The target is an SCP domain-containing protein from the Microgenomates group.

Target sequence: MFNLINRERVSRGIKLLTFDAKLVEVARVHAKDMFARGYFSHYSPENQTVADRAENLQVDFLVIGENLAYAPDIELAHKGFMNSEGHRANILSTDFSRVGVGIINGGIYGEMFVQVFTN

Starting nanobody (VHH) sequence, numbered sequentially rather than by an antibody scheme: QVQLVESGGGLVQSGDSLRLSCTASGRLGGPPDEGWYRQAPGKRRELVADINKNNKMLYADSVKGRFTISRDNTKDTVYLQMNSLKPEDTAVYYCNALRQRFMIEYWGKGTQVTVSS

Predicted complex (target, then binder):
Amino acid sequence: MFNLINRERVSRGIKLLTFDAKLVEVARVHAKDMFARGYFSHYSPENQTVADRAENLQVDFLVIGENLAYAPDIELAHKGFMNSEGHRANILSTDFSRVGVGIINGGIYGEMFVQVFTN
Amino acid sequence: QVQLVESGGGLVQSGDSLRLSCTASGRLGGPPDEGWYRQAPGKRRELVADINKNNKMLYADSVKGRFTISRDNTKDTVYLQMNSLKPEDTAVYYCNALRQRFMIEYWGKGTQVTVSS
């Protein structure tokens, strides 16, 4: 999925995003929690956001964005993101320089995809 | 790139007033939810005041009646009027802008407010 994001950016002359392992963990924590507690939202049941999750993992940022998808596979998730104005805007934004992707397999429930972007 | 820049912090005495300003240096695109947060040493960042895209305001209980959030969309600026300041208001104050439609948050670098007794 990281390579798909940067393929979309380079094809449009936009600077590549840098892979960030802490942002991967931010993404995975949310994806796991959504499966574990049975919800699909940018907000946890405690009203925590991606910014709160990133702060808990000591990520420094001035801008942060998040995309969520629940899909059978990477290709369908990516197509869905690029067909959504809001998700596509995050993937292509010049406000971001770093990205982390969390993918959690839910078995028969499909896969949870979380993309986290920062400056 | 969009940056949020806070100003108006400083050292004041208990009972004084300060007005914080937060100005966006680029386009946010449409009306965001905006807010002020603060962080004291050794504590987690906490919400102080929020104003949503429909001008509905929310305040932390510890500041109700003393602090007022407002904004001027023509200047891309949000304000925090802080009256009757107390030593427990000492913190770094951060502004925040959230565009919920795209789930993107912008944060300032913060401005120090220190209230002496």

All structures and outcomes here are computed rather than measured, so read every effect on binding as a prediction.

## Round 1

In which direction do the binder changes E105Y and Y106F push predicted binding?

Sharply downward. In the starting CDR3 loop, E105 hydrogen-bonds to target T49 and pairs backbones with target I64, while Y106 rests against target V63 and D95 and hydrogen-bonds to D95. The variant cannot be placed reliably on the target. Extra bulk at 105 or the missing hydroxyl at 106 could be responsible. The starting design remains the incumbent, the best so far.

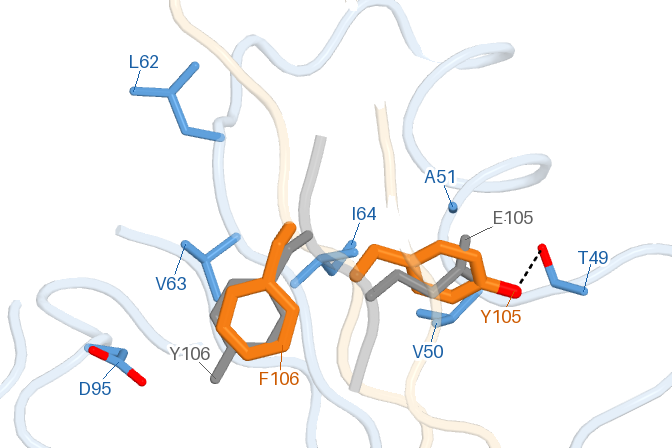
E105Y and Y106F near target T49, V63, I64 and D95, with old side chains gray, new ones orange and target residues blue. The close-ups each come from a single predicted structure, whose polar contacts are dashed; the text counts only contacts that most of the models share.

## Round 2

How would you summarise the binding consequence of N54G with E105Q?

Predicted binding is essentially unaltered. Binder position 54, in CDR2, has no lasting contact either way. Q105 keeps the hydrogen bond to target T49 and the backbone pairing with target I64, suggesting that a negative charge is unnecessary here. Neither change is kept.

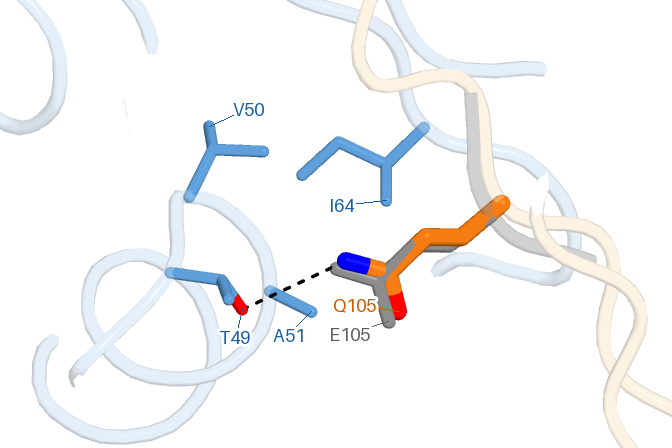
E105Q beside target T49, V50, A51 and I64.

## Round 3

What would you expect from applying F102R and E105Q to the incumbent?

Expect stronger binding, probably. In CDR3, F102 lies against target G86 and bonds through its backbone to target N90. R102 keeps that bond, leans on target A89, and adds hydrogen bonds to the target's A89 backbone, N90 and S93. Q105 preserves glutamate's contacts. Arginine's long reach plausibly helps, although it is not tested alone. Both changes carry forward.

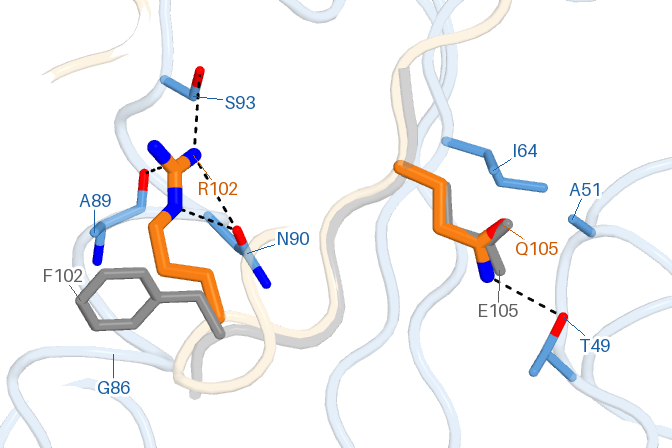
F102R and E105Q with target T49, I64, G86, A89, N90 and S93.

## Round 4

Is the variant with L98V and R102M predicted to bind more tightly than the incumbent?

No, modelled binding is essentially unchanged. In CDR3, L98 only grazes target Y43, and valine makes no consistent contact. M102 gives up arginine's side-chain hydrogen bonds but touches target G86 and A89 and keeps the backbone bond to N90. Packing by a long, flexible side chain may therefore serve about as well. The incumbent stays.

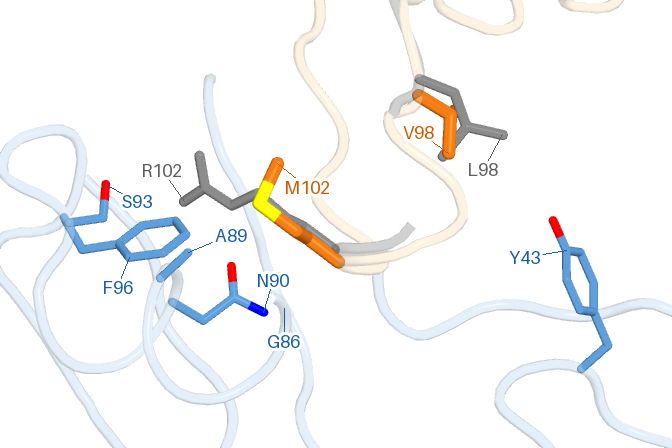
R102M and L98V with target Y43, G86, A89 and N90.

## Round 5

Do M103L and Q105E weaken the modelled interaction?

Yes, it is predicted to weaken. M103, in CDR3, spans target H42, Y43 and T49. Leucine keeps the backbone pairing with target E66, but of those three it reaches only H42. E105 retains glutamine's bonds and adds packing against target I64. One reading is that leucine sheds contacts without offering a polar bond in return, though the restored charge at 105 may also matter. Both changes are dropped.

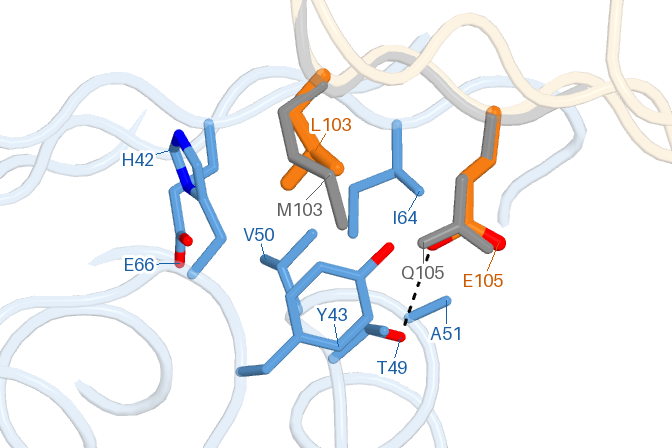
M103L and Q105E with target H42, Y43, T49, I64 and E66.

## Round 6

Where does the variant with R101Y and Y106V stand relative to the incumbent?

Far behind in predicted binding. R101, in CDR3, merely brushes target G86, whereas Y106 engages target V63 and D95. Valine has neither tyrosine's reach nor its hydroxyl, making it the likelier cause, but the variant has no dependable bound arrangement to inspect. The incumbent holds.

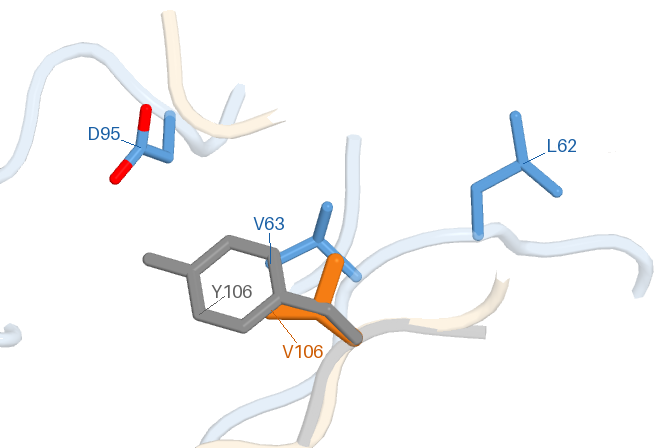
Y106V beside target L62, V63 and D95.

## Round 7

Which way do Q100H and Y106R move predicted binding?

Downward. In CDR3, H100 turns a glancing contact with target Y43 into a hydrogen bond. R106 still touches target V63 and forms a salt bridge with D95, but no longer packs against that aspartate. The new bonds look attractive, yet they may not repay the loss of tyrosine's flat ring. Neither change is adopted.

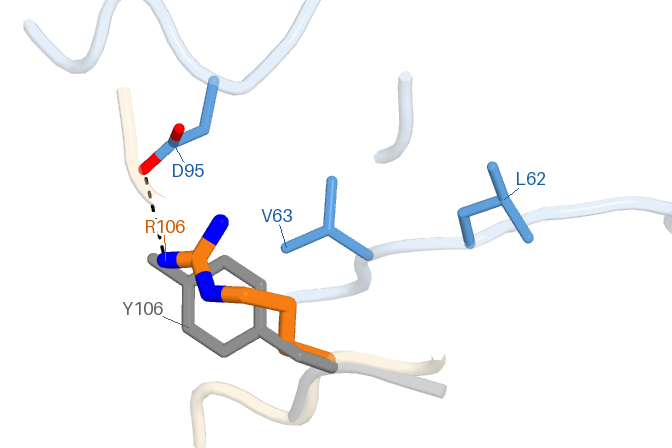
Y106R beside target L62, V63 and D95.

## Round 8

What, in brief, do R102N and Y106N do to binding?

They greatly reduce it in the prediction. The incumbent's R102 reaches target A89, N90 and S93, and its Y106 covers target V63 and D95. Asparagine can hydrogen-bond but may be too short for either job. The modelled complex is too uncertain to confirm this, and the variant is set aside.

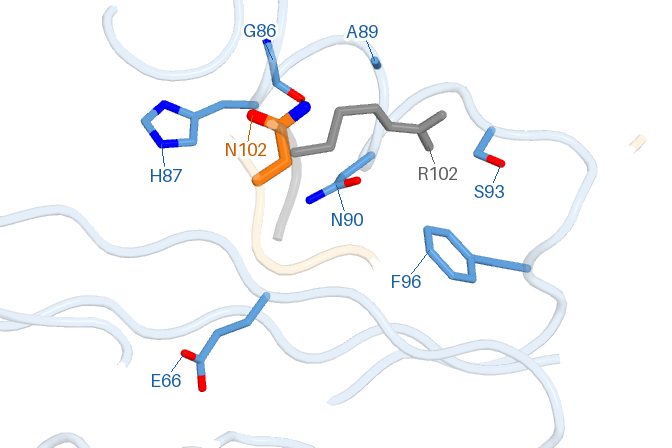
R102N near target G86, A89, N90 and S93.

## Round 9

What should you expect if the binder receives R102G and Y106Q?

Expect much weaker binding. Glycine removes the side chain that meets target A89 and makes the loop more flexible. Glutamine is polar but offers no ring to target V63 and D95. Either loss could matter, and no convincing placement emerges. The incumbent is retained.

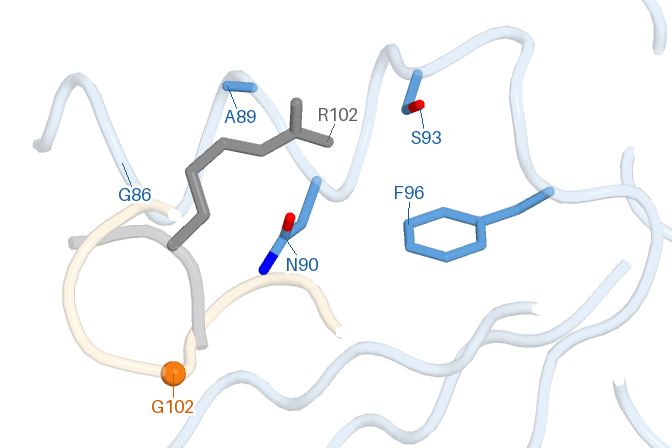
R102G, with the variant laid onto the earlier design's pose, near target A89, N90 and S93.

## Round 10

Do R102K and Y106H give tighter predicted binding than the incumbent?

No, computed binding is far weaker. Lysine keeps the positive charge but has fewer hydrogen-bonding options than arginine for target A89, N90 and S93. Histidine keeps a ring, but a smaller, more polar one that may not span target V63 and D95. The variant's contacts remain unresolved, and both changes are discarded.

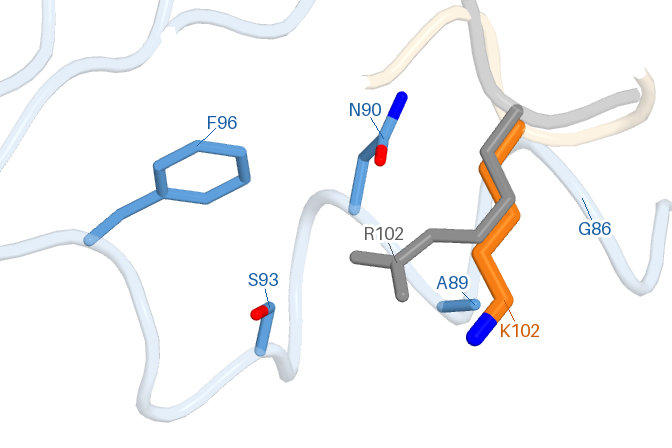
R102K near target A89, N90, S93 and F96.

## Round 11

Is the interaction predicted to weaken with I104V and Y106T?

Yes, by a wide margin. I104, in CDR3, sits against target V63 and F96, and binder Y106 shares V63. Shrinking both side chains plausibly leaves this hydrophobic patch poorly covered, although the model yields no trustworthy arrangement. The incumbent stands.

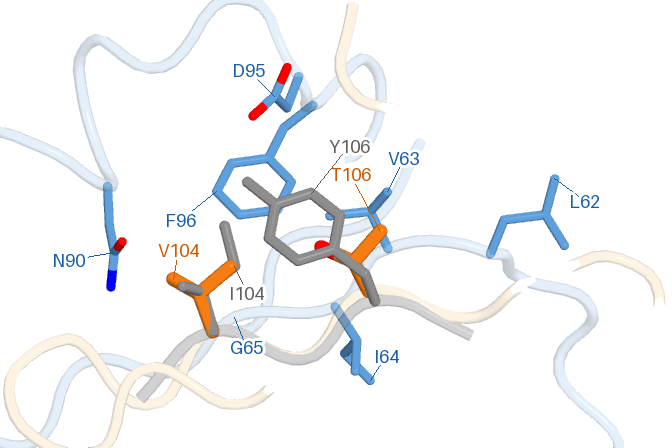
I104V and Y106T with target V63, D95 and F96.

## Round 12

Where do Q105N and Y106P place the binder relative to the incumbent?

Far behind, by prediction. Asparagine shortens the side chain that reaches target T49. Proline removes the aromatic ring from target V63 and D95 and constrains the backbone between binder residues 105 and 107, which pair with target I64 and L62. That strand-like pairing may be disturbed, but the bound geometry is uncertain. Neither change survives.

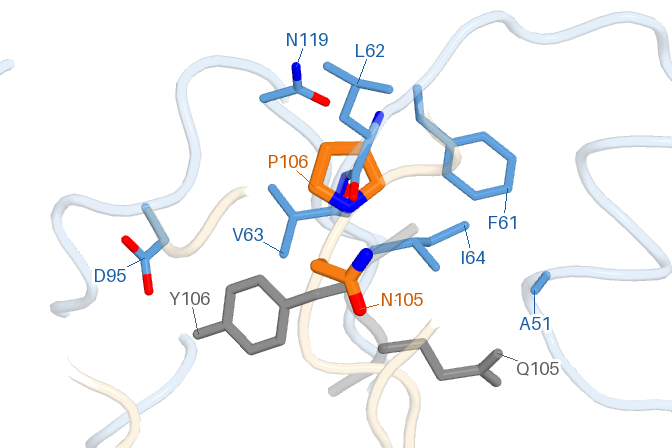
Q105N and Y106P, with the variant laid onto the earlier design's pose, near target L62, V63, I64 and D95.

## Round 13

In which direction do K53V and M103N shift computed binding?

Upward. Binder position 53, in CDR2, has no persistent contact before or after. N103 loses methionine's packing against target Y43 and T49, but stays against H42, adds a hydrogen bond to it, and keeps the backbone pairing with E66. Binder framework residue R45 also gains packing against target E55.

The bond to histidine may supply what leucine could not in round 5, though a contribution from K53V cannot be excluded. Both changes join the incumbent.

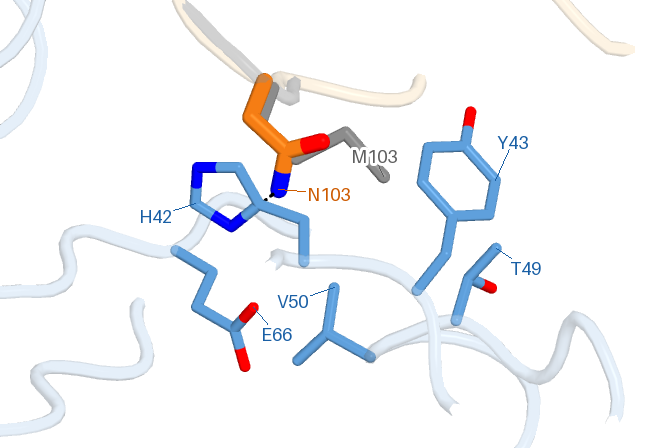
M103N with target H42, Y43, T49 and E66.

## Round 14

How would you sum up the effect of I104L with Y106V?

Reduced binding is predicted. L104 keeps contact with target F96 but loses V63, while V106 keeps target V63 but loses D95. Binder V2 picks up contacts with both V63 and D95. However, binder N103 loses its backbone pairing with target E66, and binder R45 its packing against target E55. The disturbance seems to spread beyond the changed positions, and the incumbent remains.

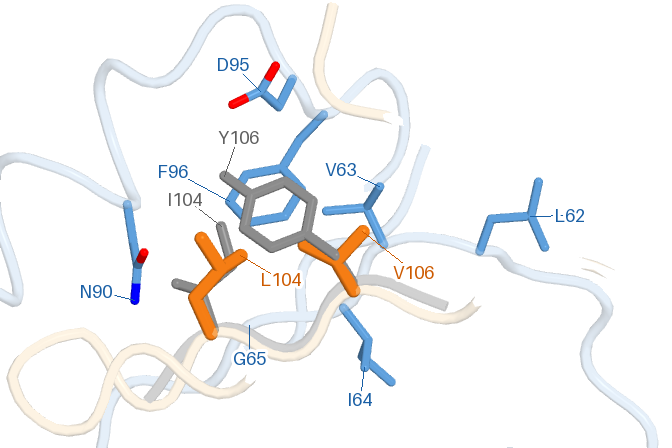
I104L and Y106V with target V63, D95 and F96.

## Round 15

What would you anticipate from I104V together with Y106D?

Expect far weaker binding. V104 touches target F96 but no longer V63. D106 only skims target L62 and V63, and replaces the partner of target D95 with a like charge, which may repel it. Binder Q1 now rests against D95 and binder R99 forms a salt bridge with it, apparently without making up the loss. Both changes are rejected.

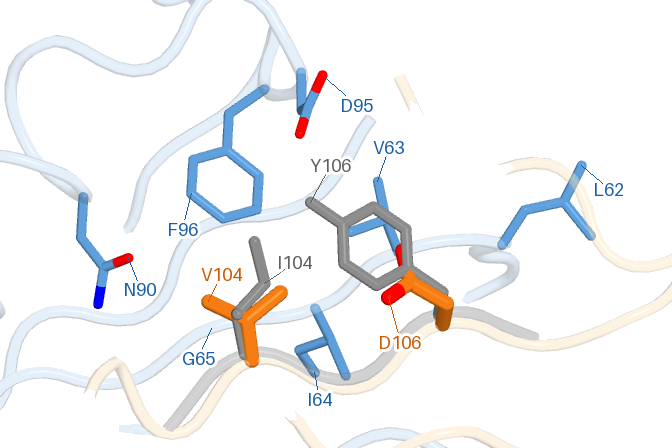
I104V and Y106D with target L62, V63, D95 and F96.

## Round 16

Does the variant with E34L and L58N bind more tightly than the incumbent in the model?

Yes, it is predicted to bind more tightly. Neither binder position 34, in CDR1, nor 58, in CDR2, makes sustained contact with the target before or after, so the contacts do not explain the gain. An effect on the nanobody's own conformation is possible. Both changes carry forward.

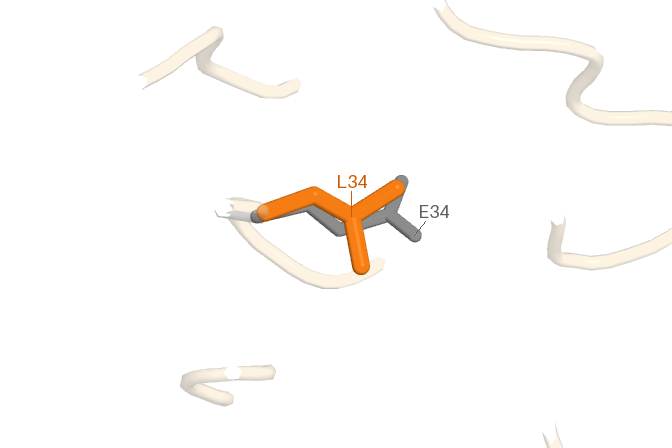
E34L, with no target residue close enough to be drawn.

## Round 17

Do N103Q and I104L loosen the predicted interaction?

Yes, greatly. Q103, one methylene longer than asparagine, still touches target H42 but loses both the hydrogen bond to it and the backbone pairing with target E66. L104 again keeps target F96 and loses V63. Elsewhere, binder Q100 bonds to target Y43, and binder R102 touches target G86 and regains a bond to the A89 backbone that the incumbent no longer makes. These gains seem unable to offset a poorer fit in the middle of the interface. Neither change is kept.

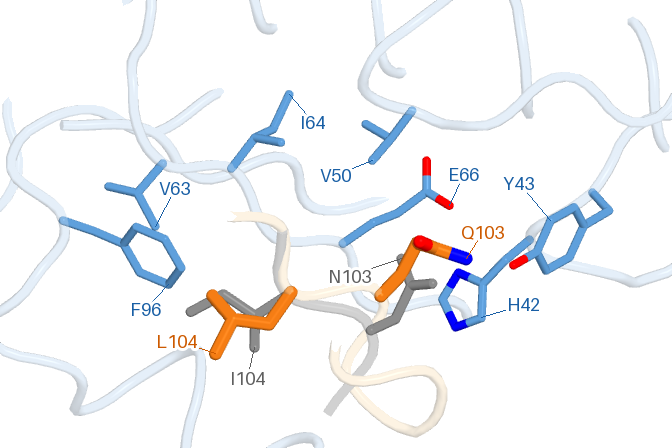
N103Q and I104L with target H42, V63, E66 and F96.

## What this target wants

The best design overall comes from round 16 and carries E34L, K53V, L58N, F102R, M103N and E105Q. It is predicted to bind far better than the start, with moderate confidence in its modelled interface.

Final sequence: QVQLVESGGGLVQSGDSLRLSCTASGRLGGPPDLGWYRQAPGKRRELVADINVNNKMNYADSVKGRFTISRDNTKDTVYLQMNSLKPEDTAVYYCNALRQRRNIQYWGKGTQVTVSS

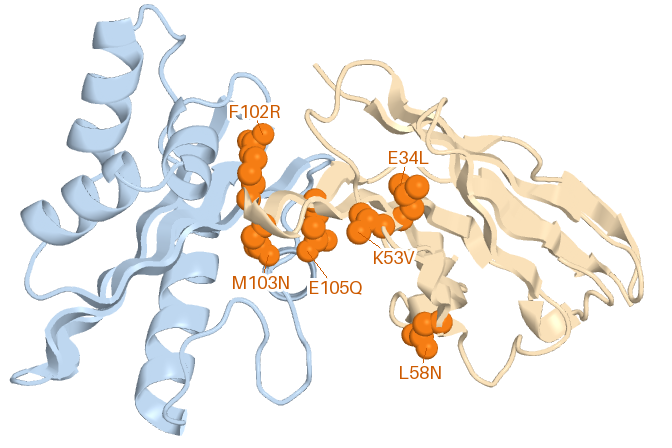
The whole final complex, with the target pale blue, the binder pale orange and side chains that differ from the start as orange spheres.

The predictions favor a binder that runs alongside target residues 62 to 66, with binder N103, Q105 and W107 pairing backbones with target E66, I64 and L62, respectively. Framework side chains extend the interface: W107 nestles against target A51, F61 and L62, K109 touches target L62, and R45 forms a salt bridge with target E55.

Within CDR3, they favor a long side chain at 102 that reaches target A89, either arginine or methionine. Asparagine at 103 suits target H42, isoleucine at 104 bridges target V63 and F96, and glutamine or glutamate at 105 bonds to target T49. Tyrosine at 106 offers both a ring and a hydroxyl to the target's V63 and D95 patch.

The predictions argue against leucine or glutamine at 103, leucine or valine at 104, and above all replacing Y106, since every variant that does so fares worse. Because the changes all come in pairs, these preferences are inferences, firmest where the same pattern recurs with different partners.